User: The target is a heat shock protein DnaJ domain protein from Pseudobacteroides: MGNEELNLMLEKLTKLRDQLVKLNEKTGALDRARGMREEILKVGWKGIMEKYHPDVNTQDPAANELFKMYKFVYEDMKKKMMDM

The starting nanobody, numbered sequentially along its chain, is: EVQLQASGGGLVQAGGSLRLSCAASGRTSSNLLMAWFRQAPGKEREFVTAILLIGGTTSYTDSVKGRFTISRDNAKNTVYLEMNSLKPEDTAVYYCATHRNSPTGLLVDSDSYDYWGQGTQVTVSS

Structure prediction before any mutation:
């Protein structure tokens, strides 16, 4: 097993540990997704863009990442509505 | 409902370091990020830094980049602010903050946050 393969294995073990920590906070993942859906329903996708779109937030890294998270949730909401 | 407890402030000479802590308790499971703000005497409260609780992406105001580091300990529901190369201009009361579902405006605006810790005083002498 080479150093590169060992590093990949260590990365996978780290991800597993992080998943176990997330399981200890399992309601948090669901609560966060629910909170983001509720906010989208409250202010609309336009409202989310006005807060977090890169053009509004001057390329703030945390705001940019939050925008990506909201976009993922929004697309999932649209997919579920289309499947109805 | 979230309760925040900021601690770790103190008096330090210019060039020194301090580490602030913000411990969260209560219903923290829906929080997306935590932020630090500071308020110097006679000035408006200003954004310092924030960290996303998922993924760990961080943001800093320009005046602290390279000197301050925000981090999170997921097991303790605690966020830290490591402040290095402190300057007299960093003297302020430091507050941590979070939101109920999401910040209600821009991340740099203090009005975007619902829950605030008690402040902790940082004083940097020349």
């Amino acid at each position: 097993m080479g150093n590169e393969e060992l590093n990949l294995m260590l990365e996978k073990l780290t991800k597993l540990r992080d998943q176990l920590v997330k399981l200890n906070e399992k309601t948090g993942a669901l609560d966060r997704a629910r909170g983001m859906r509720e906010e989208i329903l409250k202010v609309g996708w336009k409202g989310i863009m006005e807060k977090y779109h890169p053009d509004v937030n001057t390329q703030d890294p945390a705001a940019n990442e939050l925008f990506k998270m909201y976009k993922f949730v929004y697309e999932d909401m649209k997919k579920k509505m289309m499947d109805m | 409902e979230v309760q925040l407890q900021a601690s770790g402030g103190g008096l330090v000479q210019a060039g020194g370091s301090l580490r602030l802590s913000c411990a969260a308790s209560g219903r923290t499971s829906s929080n997306l990020l935590m932020a630090w703000f500071r308020q110097a005497p006679g000035k408006e409260r200003e954004f310092v830094t924030a960290i996303l609780l998922i993924g760990g992406t961080t943001s800093y105001t320009d005046s602290v980049k390279g000197r301050f580091t925000i981090s999170r300990d997921n097991a303790k529901n605690t966020v830290y602010l490591e402040m290095n190369s402190l300057k007299p201009e960093d003297t302020a009361v430091y507050y941590c903050a979070t939101h109920r579902n999401s910040p209600t405006g821009l991340l740099v605006d203090s009005d975007s946050y619902d829950y605030w810790g008690q402040g902790t005083q940082v004083t940097v002498s020349s």

Where do they meet?

Reply: On a mostly helical surface. Binder CDR1 lies against target D31 and R32, CDR2 against the stretch from D60 to E65, and CDR3 reaches G35, K51, Y52 and Y70. All structures and changes in binding here are computed, not measured. Each mutant is compared with the reference, the best design so far.

User: How does N31Y with L107F stack up against the start?

Reply: Behind it in predicted binding, with no reliable pose. Binder N31 in CDR1 had a backbone hydrogen bond to target R32, while L107 in CDR3 rested against target Y52, A62 and A63. Either aromatic ring might crowd its surroundings.

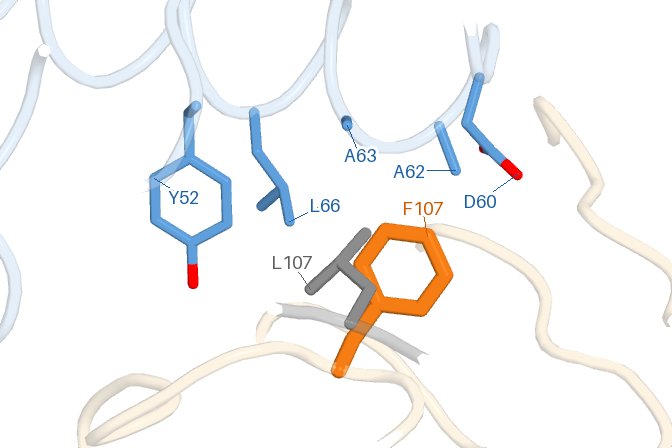
Binder L107F beside target Y52, A62 and A63, with the old side chain gray, the new one orange and target residues blue. Only one of the repeated predictions is pictured each time, with dashes for its possible hydrogen bonds; the text counts only contacts that most of the models share.

User: What happens to binding with T58A and L106R?

Reply: It is predicted to increase, and this mutant becomes the reference. Binder position 58 in CDR2 grazes target P61 and A62 either way, and R106 in CDR3 only brushes target K51 and N57, where leucine leaned on K51. Elsewhere, binder L52 gains contact with target L66, and binder S102 a hydrogen bond to target Y52, so the benefit may be indirect.

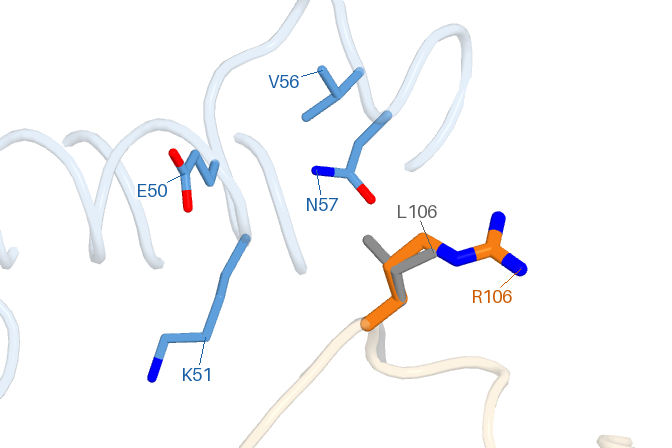
Binder L106R near target K51 and N57.

User: Is complex formation favoured by P103W?

Reply: Strongly disfavoured in the prediction, which finds no dependable pose. The backbone of binder P103 hydrogen-bonds to target K51 and Y52. Proline probably shapes CDR3 for those bonds, and tryptophan may be too bulky.

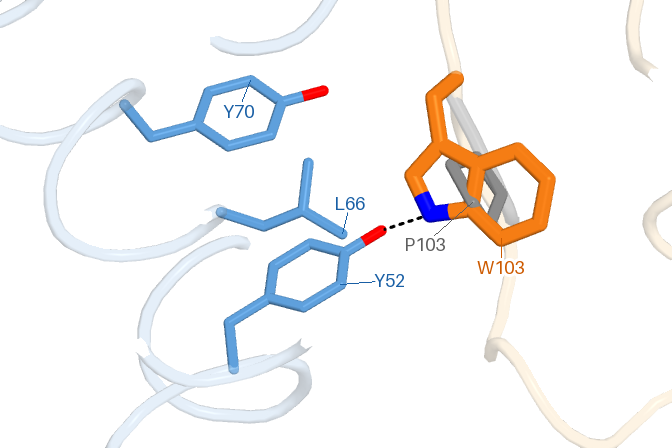
Binder P103W near target Y52, L66 and Y70.

User: How does T104R compare with the reference?

Reply: Roughly level in predicted binding, so it is not kept. Threonine and arginine at this CDR3 position both just skim target K51, and the added charge finds no partner.

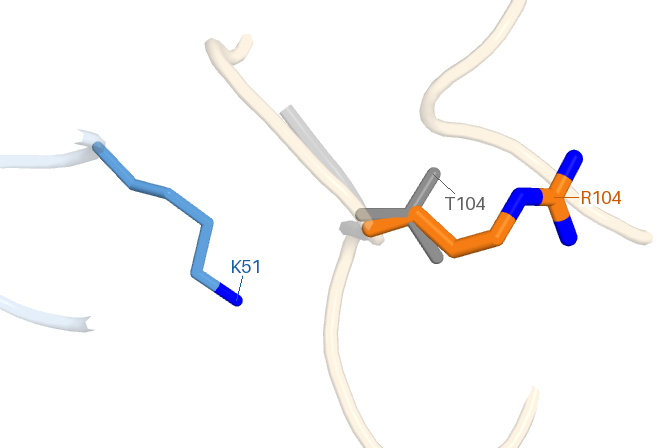
Binder T104R beside target K51.

User: What do A58G and S102M do to binding?

Reply: Predicted binding decreases. Binder position 58 stays marginal. M102 lies against target G35 and M36, giving up serine's contact with target E39 and hydrogen bonds to Y52 and Y70. Those losses could matter, as could glycine loosening CDR2.

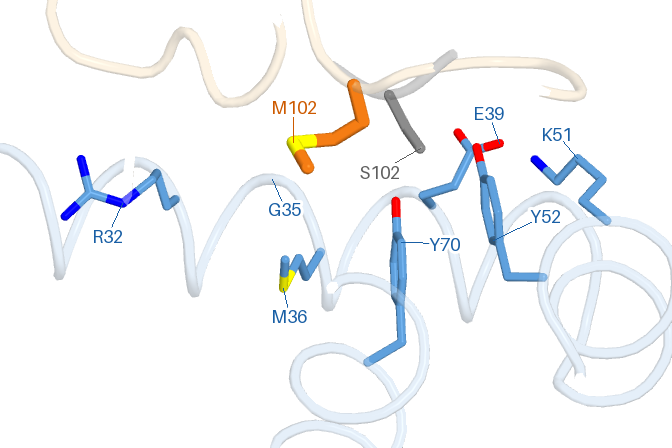
Binder S102M among target G35, M36, Y52 and Y70.

User: Do L32P and H99F favour the complex?

Reply: They heavily disfavour it in the model, leaving no credible pose. Binder L32 nestled against target R32, M36 and L66, while H99 in CDR3 had no consistent contact. Proline may distort CDR1, though phenylalanine could also contribute.

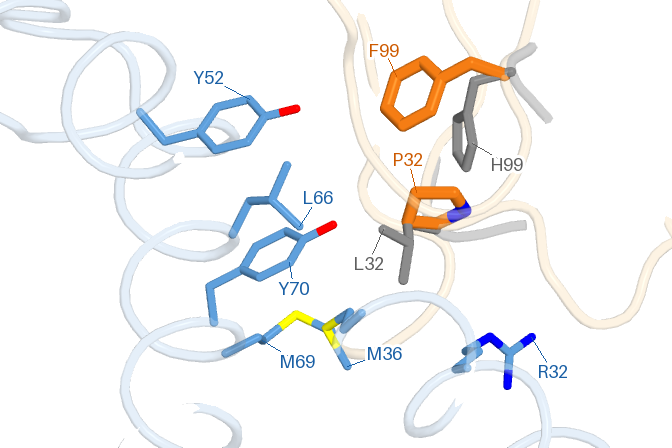
Binder L32P and H99F, overlaid on the earlier pose, near target R32, M36 and L66.

User: Where does S30R with R106G stand?

Reply: Behind the reference, as predicted. Binder R30 in CDR1 keeps serine's contact with target D31 and forms a salt bridge with E38, but approaches the like-charged R34. Binder G106 merely grazes target Y52, and two CDR3 hydrogen bonds to the target disappear. Repulsion or a looser loop may outweigh the bridge.

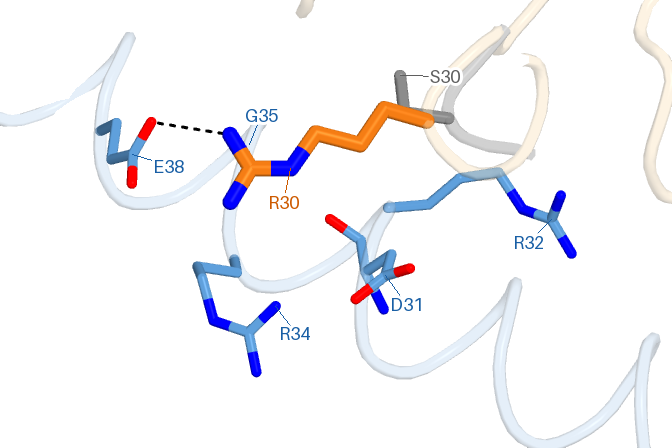
Binder S30R near target D31, R34 and E38.

User: And if R106D is introduced?

Reply: Predicted binding falls sharply, with no trustworthy pose. Binder R106 had only glancing contact with target K51 and N57, which explains little. Aspartate might be repelled by the target's nearby D60.

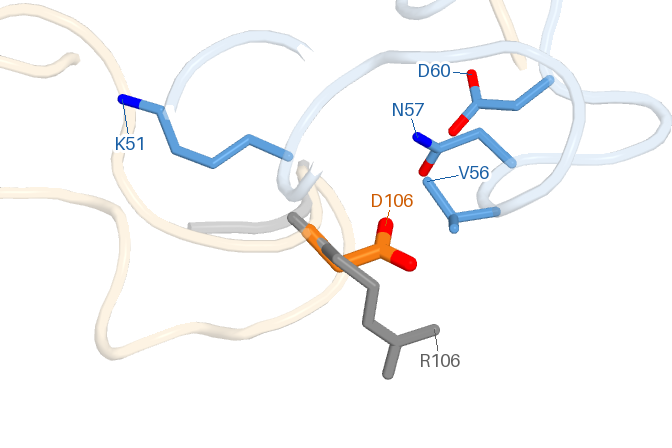
Binder R106D, overlaid on the earlier pose, near target K51, N57 and D60.

User: Is the complex favoured by N31R with L52Q?

Reply: Strongly disfavoured, and the prediction settles on no pose. Binder L52 in CDR2 covered target A62, E65 and L66, a largely nonpolar patch that may suit glutamine poorly. Binder R31 might also repel target R32, which the old backbone bonded to.

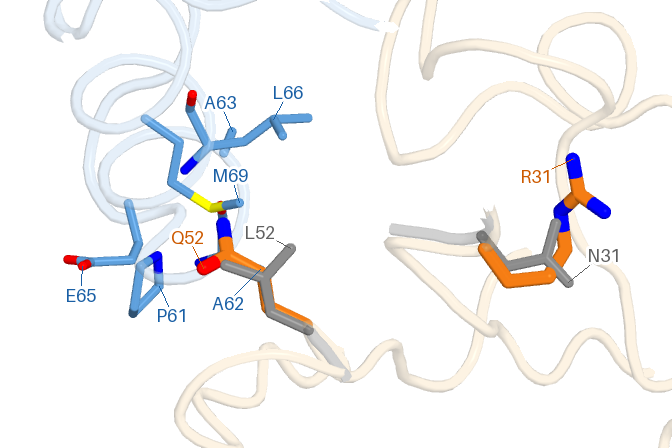
Binder L52Q and N31R, overlaid on the earlier pose, with target A62, E65 and L66.

User: How does R106Y measure up?

Reply: Far behind in predicted binding. Tyrosine touches more than arginine did, lying on target K51 and hydrogen-bonding to the E50 backbone. However, binder S29, L32 and S102 lose contacts with target D31, L66 and Y52 respectively. The local gain seems to unsettle the wider fit.

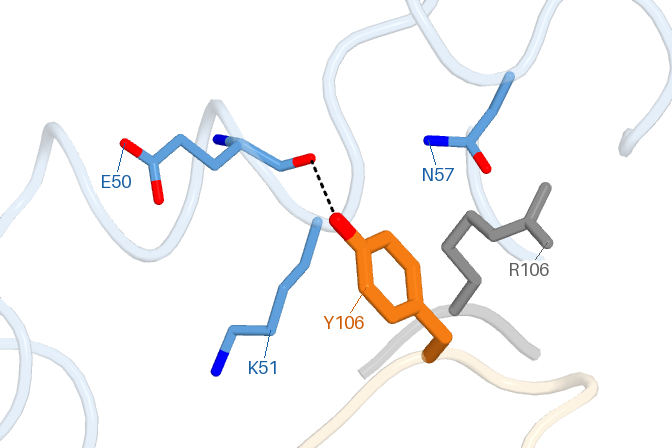
Binder R106Y beside target E50 and K51.

User: What happens with S102I?

Reply: Binding is expected to increase, making this the new reference. Isoleucine trades serine's hydrogen bonds to target Y52 and Y70 for packing against R32, G35 and M36. Binder P103 also gains target L66, and binder L32 gains M69, though S29 lets go of target D31. A compact, branched hydrophobe appears to suit this spot; the methionine mutant did not reach target R32 from here, but also carried A58G.

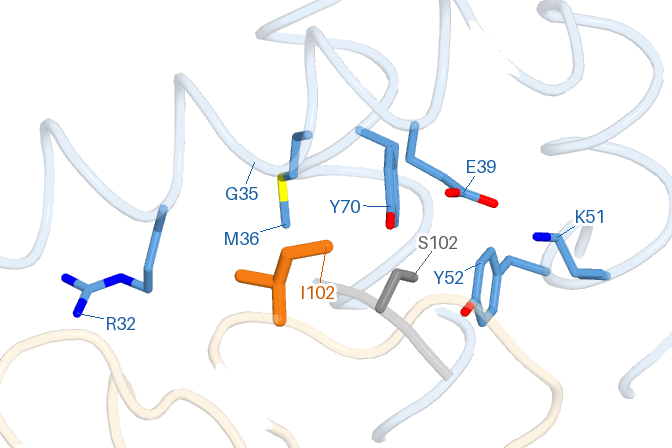
Binder S102I among target R32, G35 and M36.

User: Does T104D favour complex formation?

Reply: It is computed to disfavour it greatly, with no convincing pose. In the current reference, binder T104 sits against target E39, and its backbone bonds to K51 and Y52. Aspartate would put two negative charges together, a likely cause.

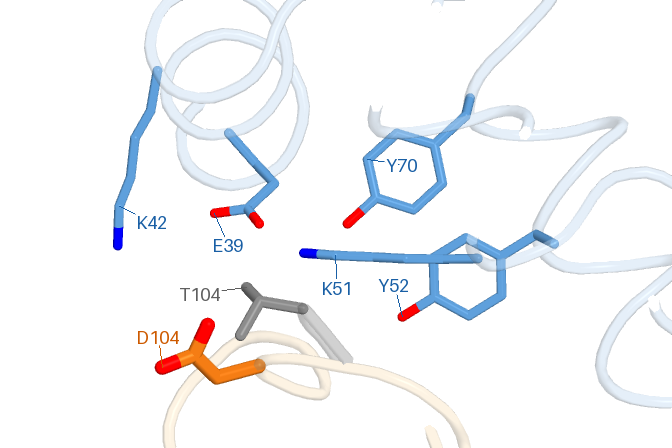
Binder T104D near target E39, K51 and Y52.

User: How do S59W and I102F stack up?

Reply: Far behind in the prediction, without a reliable pose. Binder S59 in CDR2 hydrogen-bonded to target D60 and the A62 backbone, while I102 fitted against target R32, G35 and M36. Either large ring could be the obstacle.

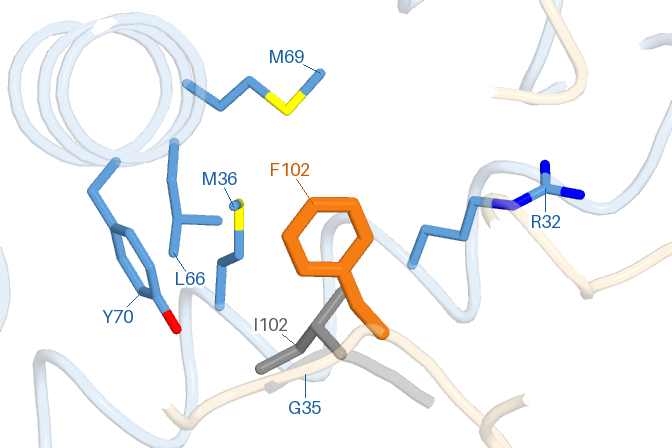
Binder I102F near target R32, G35 and M36.

User: What does S59Y alone do?

Reply: Predicted binding drops steeply, again with no dependable pose. Serine's small hydroxyl side chain probably fits a tight space by target D60 and A62, where tyrosine cannot make the same bonds. Tryptophan may have had the same problem.

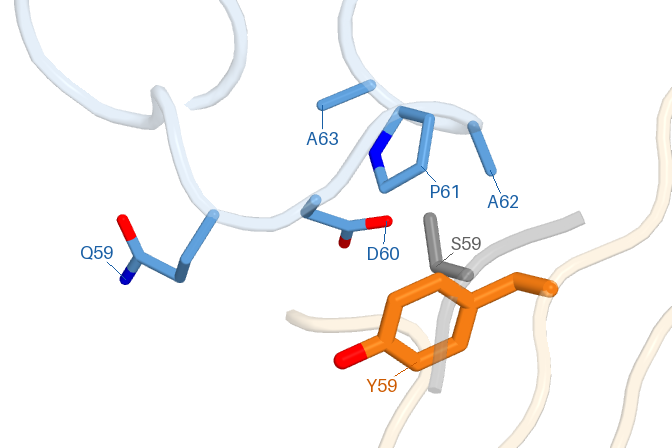
Binder S59Y beside target D60 and A62.

User: Is the complex favoured by H99D with T104R?

Reply: Favoured in the prediction, and both enter the reference. Binder R104 keeps threonine's contact with target E39 and adds a salt bridge to it. Position 99 still has no consistent target contact, while binder R100 now approaches the like-charged target R34. The bridge plausibly helps, but T104R was neutral earlier, so its value may depend on I102 or D99.

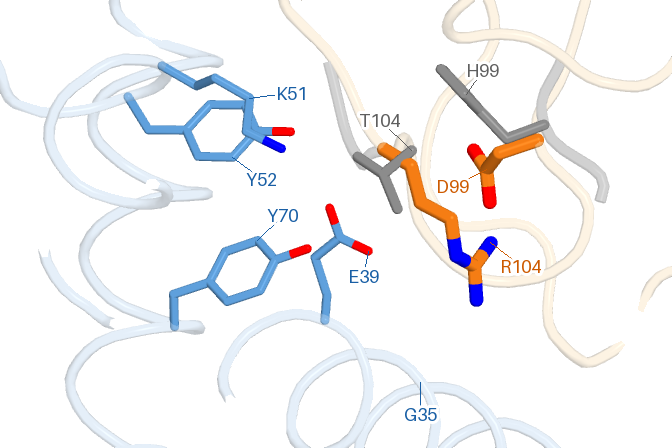
Binder T104R and H99D, with target E39, K51 and Y52.

User: How does L32F with A58T compare?

Reply: Far behind the reference in predicted binding. Binder F32 keeps leucine's contacts with target R32 and M69 and adds L66, while position 58 remains peripheral. Binder L52 loses target M69, and S59 its bond to the target A62 backbone. Either substitution may shift CDR2, though the contacts hardly explain so large a drop.

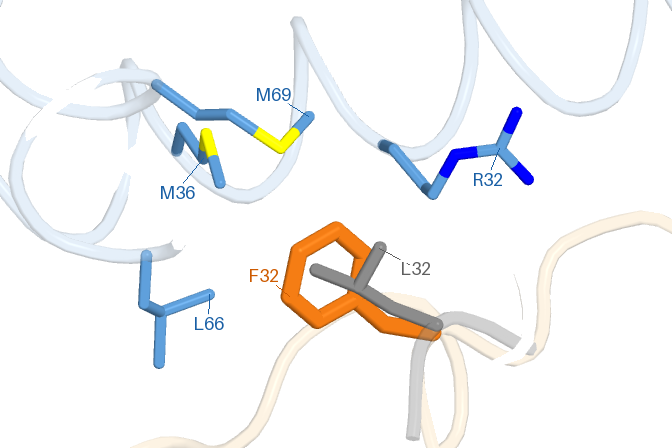
Binder L32F among target R32, L66 and M69.

User: Which design is best overall?

Reply: The one carrying T58A, H99D, S102I, T104R and L106R. It has a confidently modelled interface and is predicted to bind far better than the start: EVQLQASGGGLVQAGGSLRLSCAASGRTSSNLLMAWFRQAPGKEREFVTAILLIGGTASYTDSVKGRFTISRDNAKNTVYLEMNSLKPEDTAVYYCATDRNIPRGRLVDSDSYDYWGQGTQVTVSS

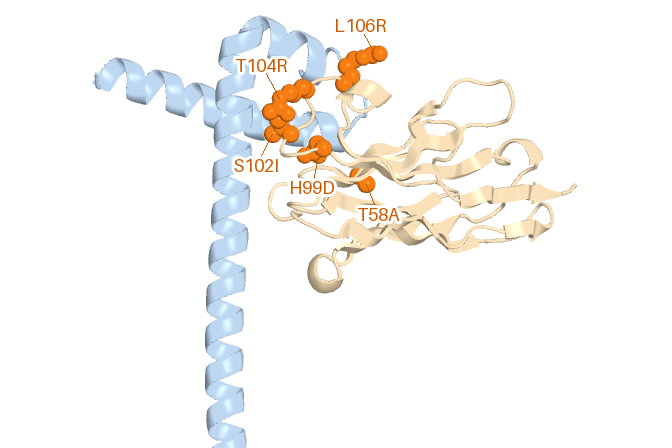
The final complex, with the target pale blue, the binder pale orange and side chains that differ from the start as orange spheres.

User: So what does this target want from a binder?

Reply: The predictions favour moderately sized hydrophobes across the centre: binder I102 against target R32, G35 and M36, binder L32 and L52 around target M69, and binder L107 against target Y52, A62 and A63. The leucines were only changed in paired substitutions, so their individual importance is less certain.

Around that centre, they favour a small hydrogen-bonding serine at binder 59 for target D60 and A62, proline at binder 103 with its backbone bonded to target Y52, and arginine at binder 104 facing target E39, in the company of I102 and D99. Arginine at binder 106 does better than aspartate or tyrosine despite little direct contact.

They argue against acids at binder 104 and 106, and against aromatic rings at 59, 103 and 106. An added contact or salt bridge is not enough on its own: the favoured designs keep all three loops seated together.